The target is FilI, a methanogenesis regulatory histidine kinase from Methanothrix harundinacea, and the sequence used here may represent a single domain. The binder is a nanobody of 121 residues.

Target sequence: RDRLLSASAAASYSLLVNYDIDQIIIDVLQLLGEAVEADRAYIFENQTVDGEVLMSQRYEWTKGEVEPQINNPVLQSLPYHPDSSTFYEIISRGRPYVGLVKDLPESERAYLAPQGIVSILIVPIFVEDRLWGFIGFDDCHRERFWSNGEISVLQVAAGSIGGAFIR

Starting nanobody: DVQLVESGGGLVQPGGSLRLSCAASGFTFSRYHMGWFRQAPGKEREFIGVISTSGGSTYYEVSEKGRFTISRDNSKNTLYLQMNSLRPEDTAVYYCAASQKWTNYHEYDYWGQGTLVTVSS

Predicted structure:
């Protein structure tokens, strides 16, 4: 809580003063991921192909022994499946997607559960009022609760990340 | 016909203890995470904590850590809040609530009518 506020402030400052975006984003993911005690923190970028929005993982931080997903080809050019999943509808409206994997619809469990995810938080990243992508956090070990206070701070951090991508 | 009914509120002296109960009916209690909230006069409603469907996981707001304990008995469809070391600032209407999401970001699905706790010196 106090650790997360401090981490978010440090992340926002780093994004403002540094210009090596790829390295800074990785450092920010580590800072935020450690502050919330997550097992993974990551960023997906959206792209539109023939009118369909697809998501691809671009950055990842993992805690020690946790299996990385950055080289998982299933997480590249992945459709949102808006007809069978509410995920895109939720995050495109600026809302976080949050909960225990066991509570989620089957279509979403199908690709989250094999990654070992027990609890997930997704916060959208907007650039110039367009859903650019999202930042996500996984807990692979416990039923990790995501409080309104934590989500609110991470929403501000996502805004700072979006601002850095403009530059 | 969903009902959440809190009981066990009342007047207690500072330093005292109370145990609140929340009786649930009209839904499958064991499929819901159960939370406690409170609202003091003139204040916004405040989250206290939540317990998972099985009772295996709990989360407490930091300000309430160590004084309050949430438990549930799925065989009795009942949620409990044990409050110890009560202070005048704990005076509030206490509400139980049910949600299928493991967060307090979204509005909870079902709410009780509340039970008043008064801590008076």
């Amino acid at each position: 809580r106090d650790r997360l506020l401090s981490a978010s402030a440090a992340a926002s400052y780093s994004l403002l003063v540094n210009y090596d975006i790829d390295q800074i984003i990785i450092d920010v993911l580590q800072l935020l991921g450690e502050a919330v005690e997550a097992d993974r923190a990551y960023i997906f970028e959206n792209q539109t192909v023939d009118g369909e929005v697809l998501m691809s993982q671009r950055y990842e931080w993992t805690k020690g022994e946790v299996e990385p997903q950055i080289n998982n080809p299933v997480l590249q050019s992945l459709p949102y499946h808006p007809d069978s999943s509410t995920f895109y509808e939720i995050i495109s409206r600026g809302r976080p997607y949050v909960g225990l994997v066991k509570d989620l619809p089957e279509s979403e469990r199908a690709y989250l559960a094999p990654q070992g995810i027990v609890s997930i938080l997704i916060v959208p990243i907007f650039v110039e009022d367009r859903l650019w992508g999202f930042i996500g956090f996984d807990d692979c070990h416990r039923e990790r609760f995501w409080s309104n206070g934590e989500i609110s701070v991470l929403q501000v951090a996502a805004g700072s990340i979006g601002g850095a991508f403009i530059r | 016909d969903v009902q959440l009914v809190e009981s066990g509120g009342g007047l207690v002296q500072p330093g005292g203890s109370l145990r609140l109960s929340c009786a649930a009916s009209g839904f499958t209690f064991s499929r819901y995470h159960m939370g406690w909230f409170r609202q003091a006069p003139g204040k916004e409603r405040e989250f206290i904590g939540v317990i998972s469907t099985s009772g295996g996981s709990t989360y407490y707001e930091v300000s309430e850590k160590g004084r309050f304990t949430i438990s549930r008995d799925n065989s009795k469809n009942t949620l409990y809040l044990q409050m110890n070391s009560l202070r005048p600032e704990d005076t509030a209407v206490y509400y139980c609530a049910a949600s299928q999401k493991w967060t307090n970001y979204h509005e909870y699905d079902y709410w009780g009518q509340g039970t008043l706790v008064t801590v008076s010196s």

Numbering runs sequentially along each chain and follows no antibody convention. The site on FilI includes a loop from E143 to S147, loop residues R95 and P96, strand residues V98 and L100, and helical residues I90, K102, D103, N148, I151 and Q155. All structures and binding effects described here are computed from modelled interfaces, and none is measured. Each mutant is made from the running best, initially the starting nanobody.

The first mutant combines S57G in CDR2 with T103V in CDR3. The binder's S57 hydrogen-bonds to target E143, while its T103 rests against target V98 and hydrogen-bonds to the backbone of W146. For this mutant, the predicted strength of binding shrinks sharply. No reliable pose emerges. Both mutations remove a hydroxyl group, so lost hydrogen bonds are a plausible cause, though neither can be singled out.

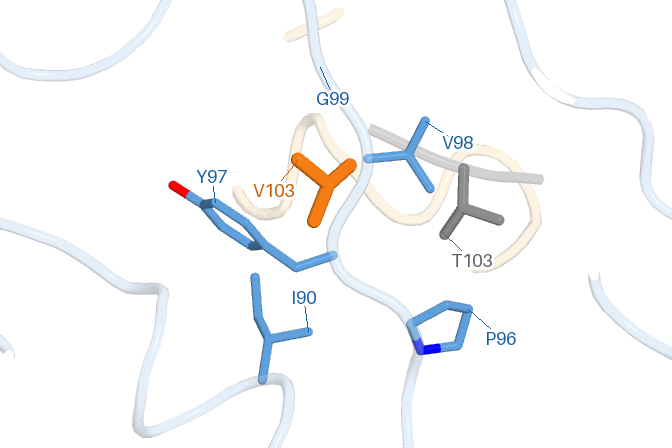
T103V is shown near target P96, Y97 and V98, with the old binder laid onto the new pose, the old side chain gray, the new one orange and target residues blue. In every panel, a dashed line is a polar contact in that particular model; the text goes by what most predictions agree on, which may be fewer bonds.

V50T and W102S alter two binder residues that lie against target F145. W102, in CDR3, also touches target L100 and hydrogen-bonds to the backbone of E143. This mutant's affinity is estimated to be far lower than that of the running best, and its placement is uncertain. Together the mutations probably leave too little nonpolar surface around the target's phenyl ring.

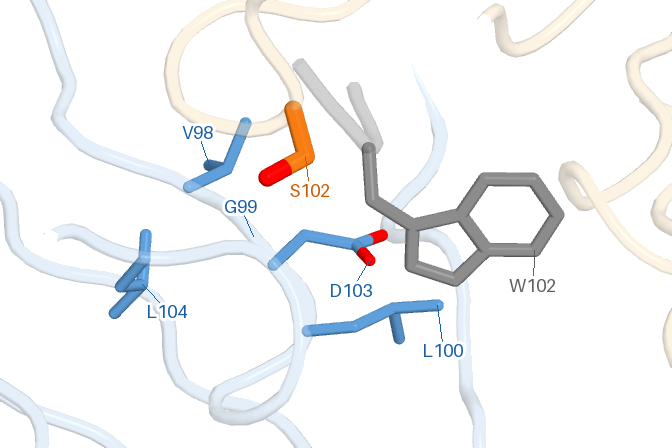
W102S is shown near target V98, L100 and D103, with the old binder laid onto the new pose.

S57G is next paired with Y105F. Binder S57 bonds to target E143, and Y105 in CDR3 lies against target P96, N148 and I151 while hydrogen-bonding to Q155. Benchmarked against the running best, the mutant ranks far lower for predicted binding. It has no dependable pose. Phenylalanine preserves the ring, which points to one or both missing hydroxyls, or to the flexibility glycine adds.

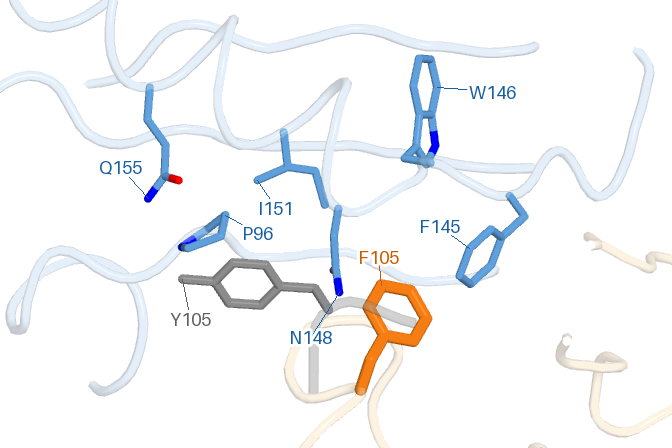
Y105F is shown with target P96, N148, I151 and Q155.

V50A shortens a CDR2 side chain touching target F145, and Q100K puts a positive charge at a CDR3 position that grazes target D103. The mutant's predicted affinity rises above that of the running best. A50 still meets target F145, K100 still only brushes D103, and binder H106 gains a hydrogen bond to the backbone of target P96. A roomier fit around the ring or attraction to the aspartate could be responsible. Both mutations are carried forward.

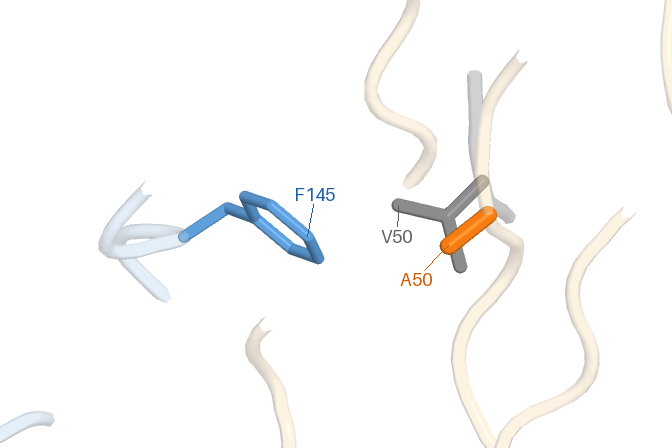
V50A is shown beside target F145.

K100Q restores the glutamine near target D103, while W102M replaces the tryptophan that meets target L100, F145 and the E143 backbone. Modelled binding weakens greatly, and no trustworthy pose is found. Methionine is hydrophobic but lacks the indole's flat face and hydrogen-bond donor, which may matter here, although the reversion may also contribute.

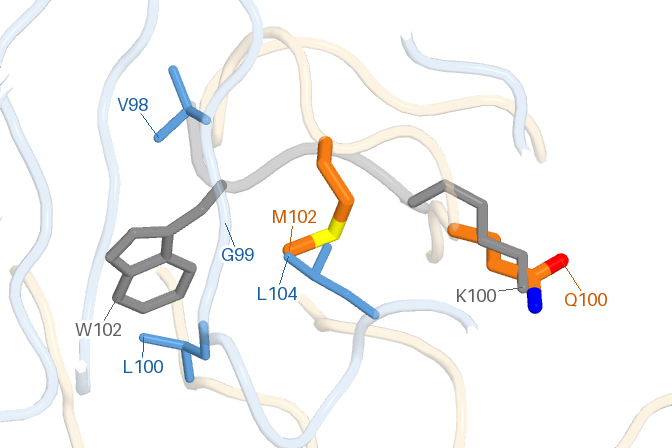
W102M and K100Q are shown with target V98, L100 and L104, with the old binder laid onto the new pose.

N104L changes a CDR3 residue that contacts target F145 and hydrogen-bonds to the backbone of N148. Affinity is estimated to be far below that of the running best. The nanobody cannot be placed with confidence. Leucine is similar in size to asparagine but its side chain cannot hydrogen-bond, suggesting that this stretch of target backbone needs a polar partner.

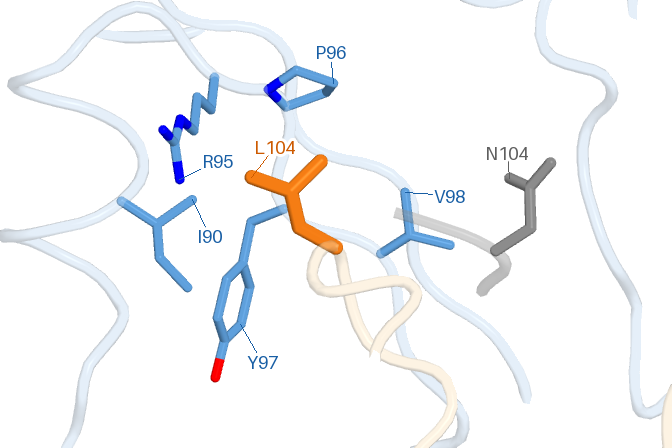
N104L is shown near target R95, P96 and V98, with the old binder laid onto the new pose.

T53Y enlarges a CDR2 residue that scarcely reaches target K102. Against the running best, the mutant ranks about equally for predicted binding. The tyrosine lies along target K102 and hydrogen-bonds to it, and binder N104 gains contact with target S147, but the bond from binder H106 to target P96 disappears. Gains and losses may cancel, and the mutation is not kept.

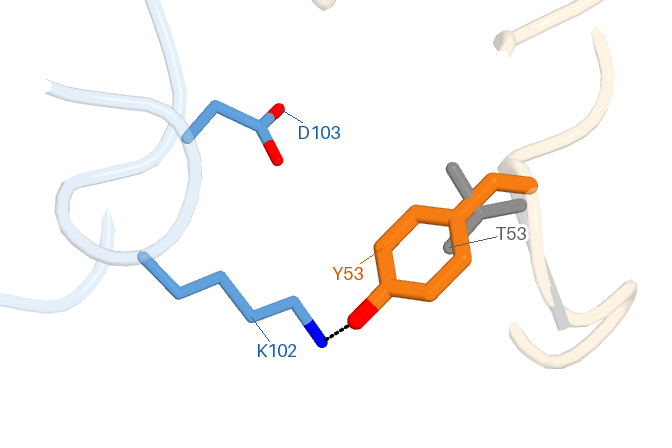
T53Y is shown with target K102 and D103.

T53N places an amide at the same position on the fringe of target K102. Predicted affinity stays roughly level with the running best. N53 hydrogen-bonds to target K102 and D103, and binder S52 to target E143. These bonds may do little more than replace bonds to water, and threonine stays.

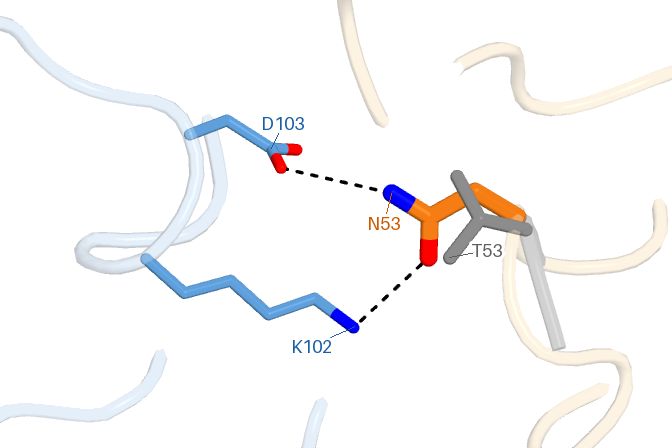
T53N is shown with target K102 and D103.

Y59E replaces a CDR2 ring lying against target F145, and K100Q accompanies it near target D103. For this mutant, computed binding strength drops steeply, with no reliable pose. A carboxylate is probably a poor neighbor for the phenyl ring, but its effect cannot be separated from the loss of the lysine.

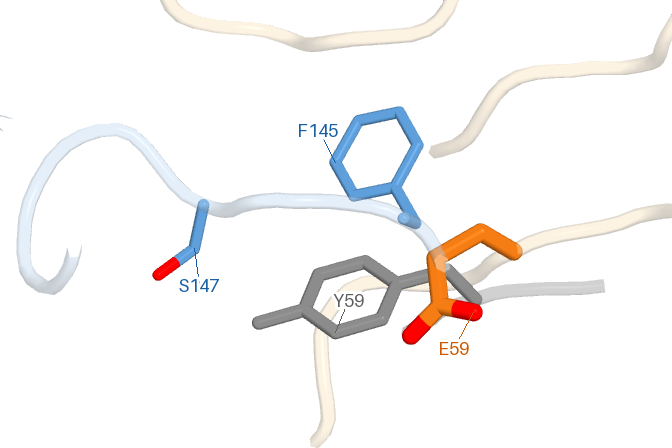
Y59E is shown with target F145 and S147.

T53D puts a negative charge in place of the threonine that grazes target K102. Affinity is estimated to be slightly higher than that of the running best. D53 forms a salt bridge with that lysine, and binder W102 gains packing against target E143, while binder H106 loses its bond to target P96. Repulsion from the target's nearby D103 and E143 may keep the benefit small. T53D joins the running best.

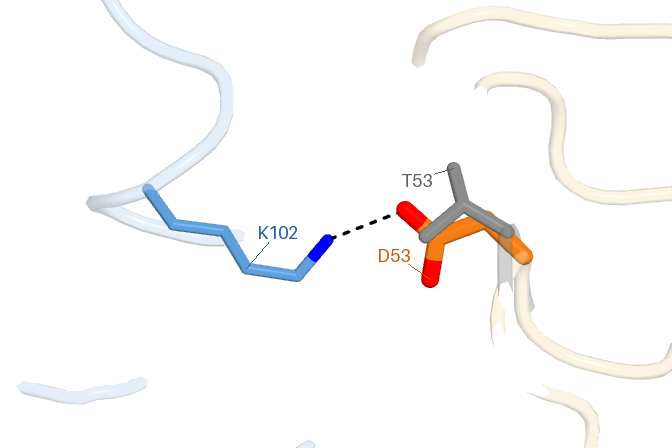
T53D is shown beside target K102.

K100F exchanges the binder's lysine, in only glancing contact with target D103, for an aromatic ring. The mutant ranks far below the running best for predicted binding and lacks a dependable pose. So slight a contact does not explain the loss. The ring might disturb the shape of CDR3 in a way that lysine and glutamine do not.

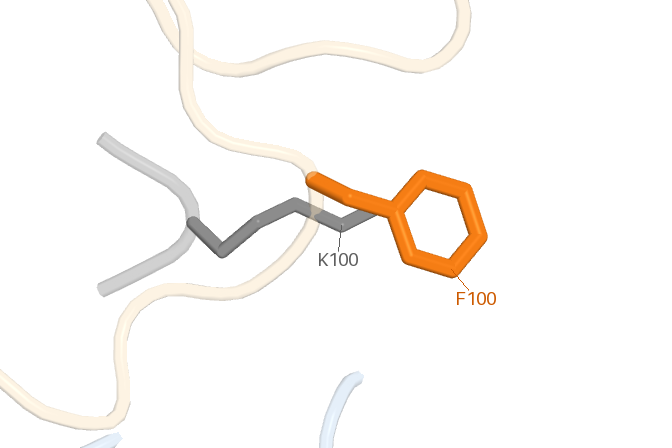
K100F is shown with no target residue close enough to be drawn.

S57R and H106W enlarge two binder residues: the serine bonded to target E143, and a CDR3 histidine that lightly touches target R95, P96 and V98. Predicted affinity sinks far below that of the running best. No convincing pose remains. Although arginine could in principle pair with the glutamate, either new side chain may be too bulky.

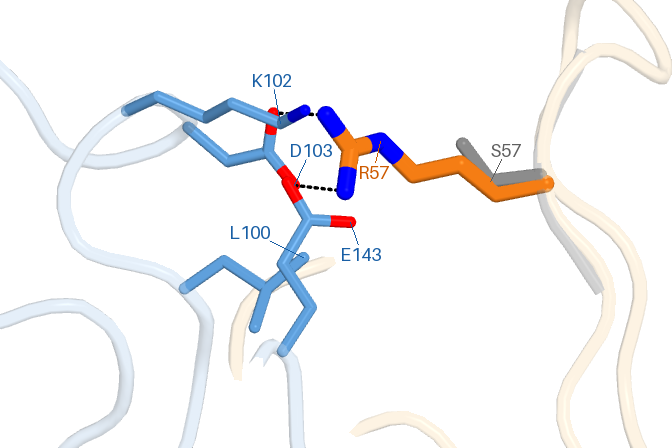
S57R is shown near target K102, D103 and E143, with the old binder laid onto the new pose.

T103M lengthens the binder residue that touches target V98 and bonds to the W146 backbone. The predicted strength of binding falls greatly. Methionine contacts target V98, F145 and W146, but the hydrogen bond is gone and the pose shifts. Binder S52 now bonds to target E143, Y105 reaches target F145, and E107 forms a salt bridge with target R95. Meanwhile, binder A50 and N104 leave target F145, and W102 loses its packing against target E143. The new contacts apparently cannot replace the fit that threonine allows.

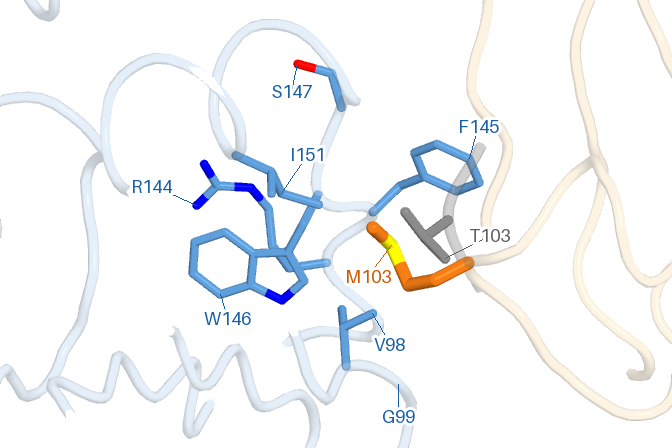
T103M is shown with target V98, F145 and W146.

N104D comes together with H106Y. Binder N104 contacts target F145 and N148 and bonds to the latter's backbone, whereas H106 only skims target R95, P96 and V98. This mutant's affinity is estimated to be higher than that of the running best. D104 keeps the asparagine's contacts and adds target S147. Y106 settles against target R95, P96 and V98 and hydrogen-bonds to the P96 backbone, while binder W102 gives up packing against target E143. Fuller coverage of this patch plausibly helps, though either mutation could supply the gain. Both are carried forward.

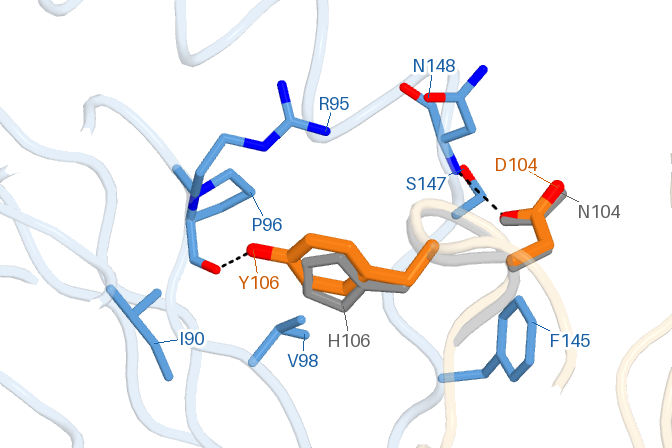
N104D and H106Y are shown with target R95, P96, V98, F145, S147 and N148.

W102V and Y105V replace two CDR3 rings. The tryptophan meets target L100, F145 and the E143 backbone, and the tyrosine meets target P96, N148, I151 and Q155. Benchmarked against the running best, the mutant ranks far lower for predicted binding, and its pose is unresolved. Valines are probably too short to span these surfaces, and their side chains offer no hydrogen bonds.

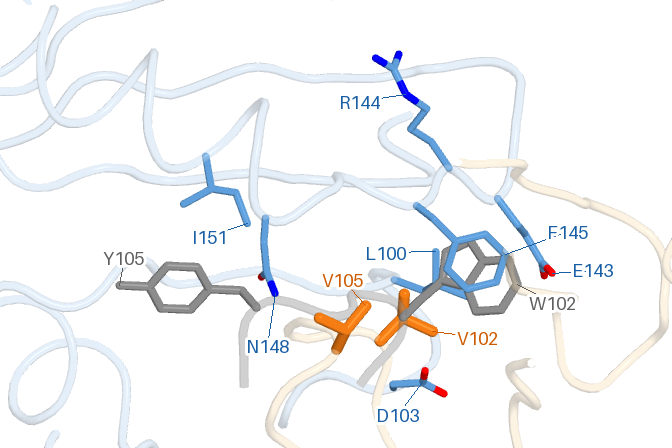
W102V and Y105V are shown with target L100, E143, F145, N148 and I151.

The best design overall carries V50A, T53D, Q100K, N104D and H106Y. It ranks far above the starting nanobody for predicted binding, and its interface is modelled with confidence.

Final nanobody: DVQLVESGGGLVQPGGSLRLSCAASGFTFSRYHMGWFRQAPGKEREFIGAISDSGGSTYYEVSEKGRFTISRDNSKNTLYLQMNSLRPEDTAVYYCAASKKWTDYYEYDYWGQGTLVTVSS

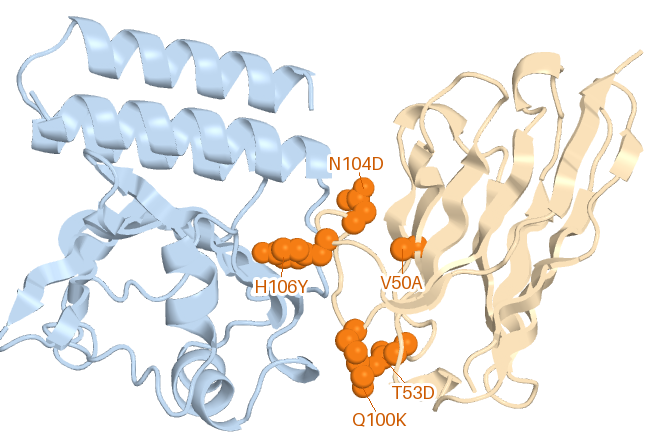
The whole final complex is shown with the target pale blue, the binder pale orange and the side chains that differ from the start as orange spheres.

The predictions favor a binder that surrounds target F145 with nonpolar surface, supplied here by framework F47, a small A50, and the rings of Y59 and W102. CDR3 carries much of the interface. Short polar residues, threonine at 103 and aspartate or asparagine at 104, bond to the target backbone at W146 and N148. Tyrosines at binder positions 105 and 106 cover the surface around target P96 and add hydrogen bonds, although the evidence for these rings, as for Y59 and W102, comes from paired mutations.

Around this core, the favored design keeps H33 bonded to target D103 and S57 bonded to target E143, holds lysine at position 100, and gains slightly from an aspartate at 53 facing target K102. The predictions argue most directly against hydrophobic replacements at binder positions 100, 103 and 104. With less certainty about individual causes, they also disfavor removing the interface's aromatic rings or exchanging S57 for glycine or arginine.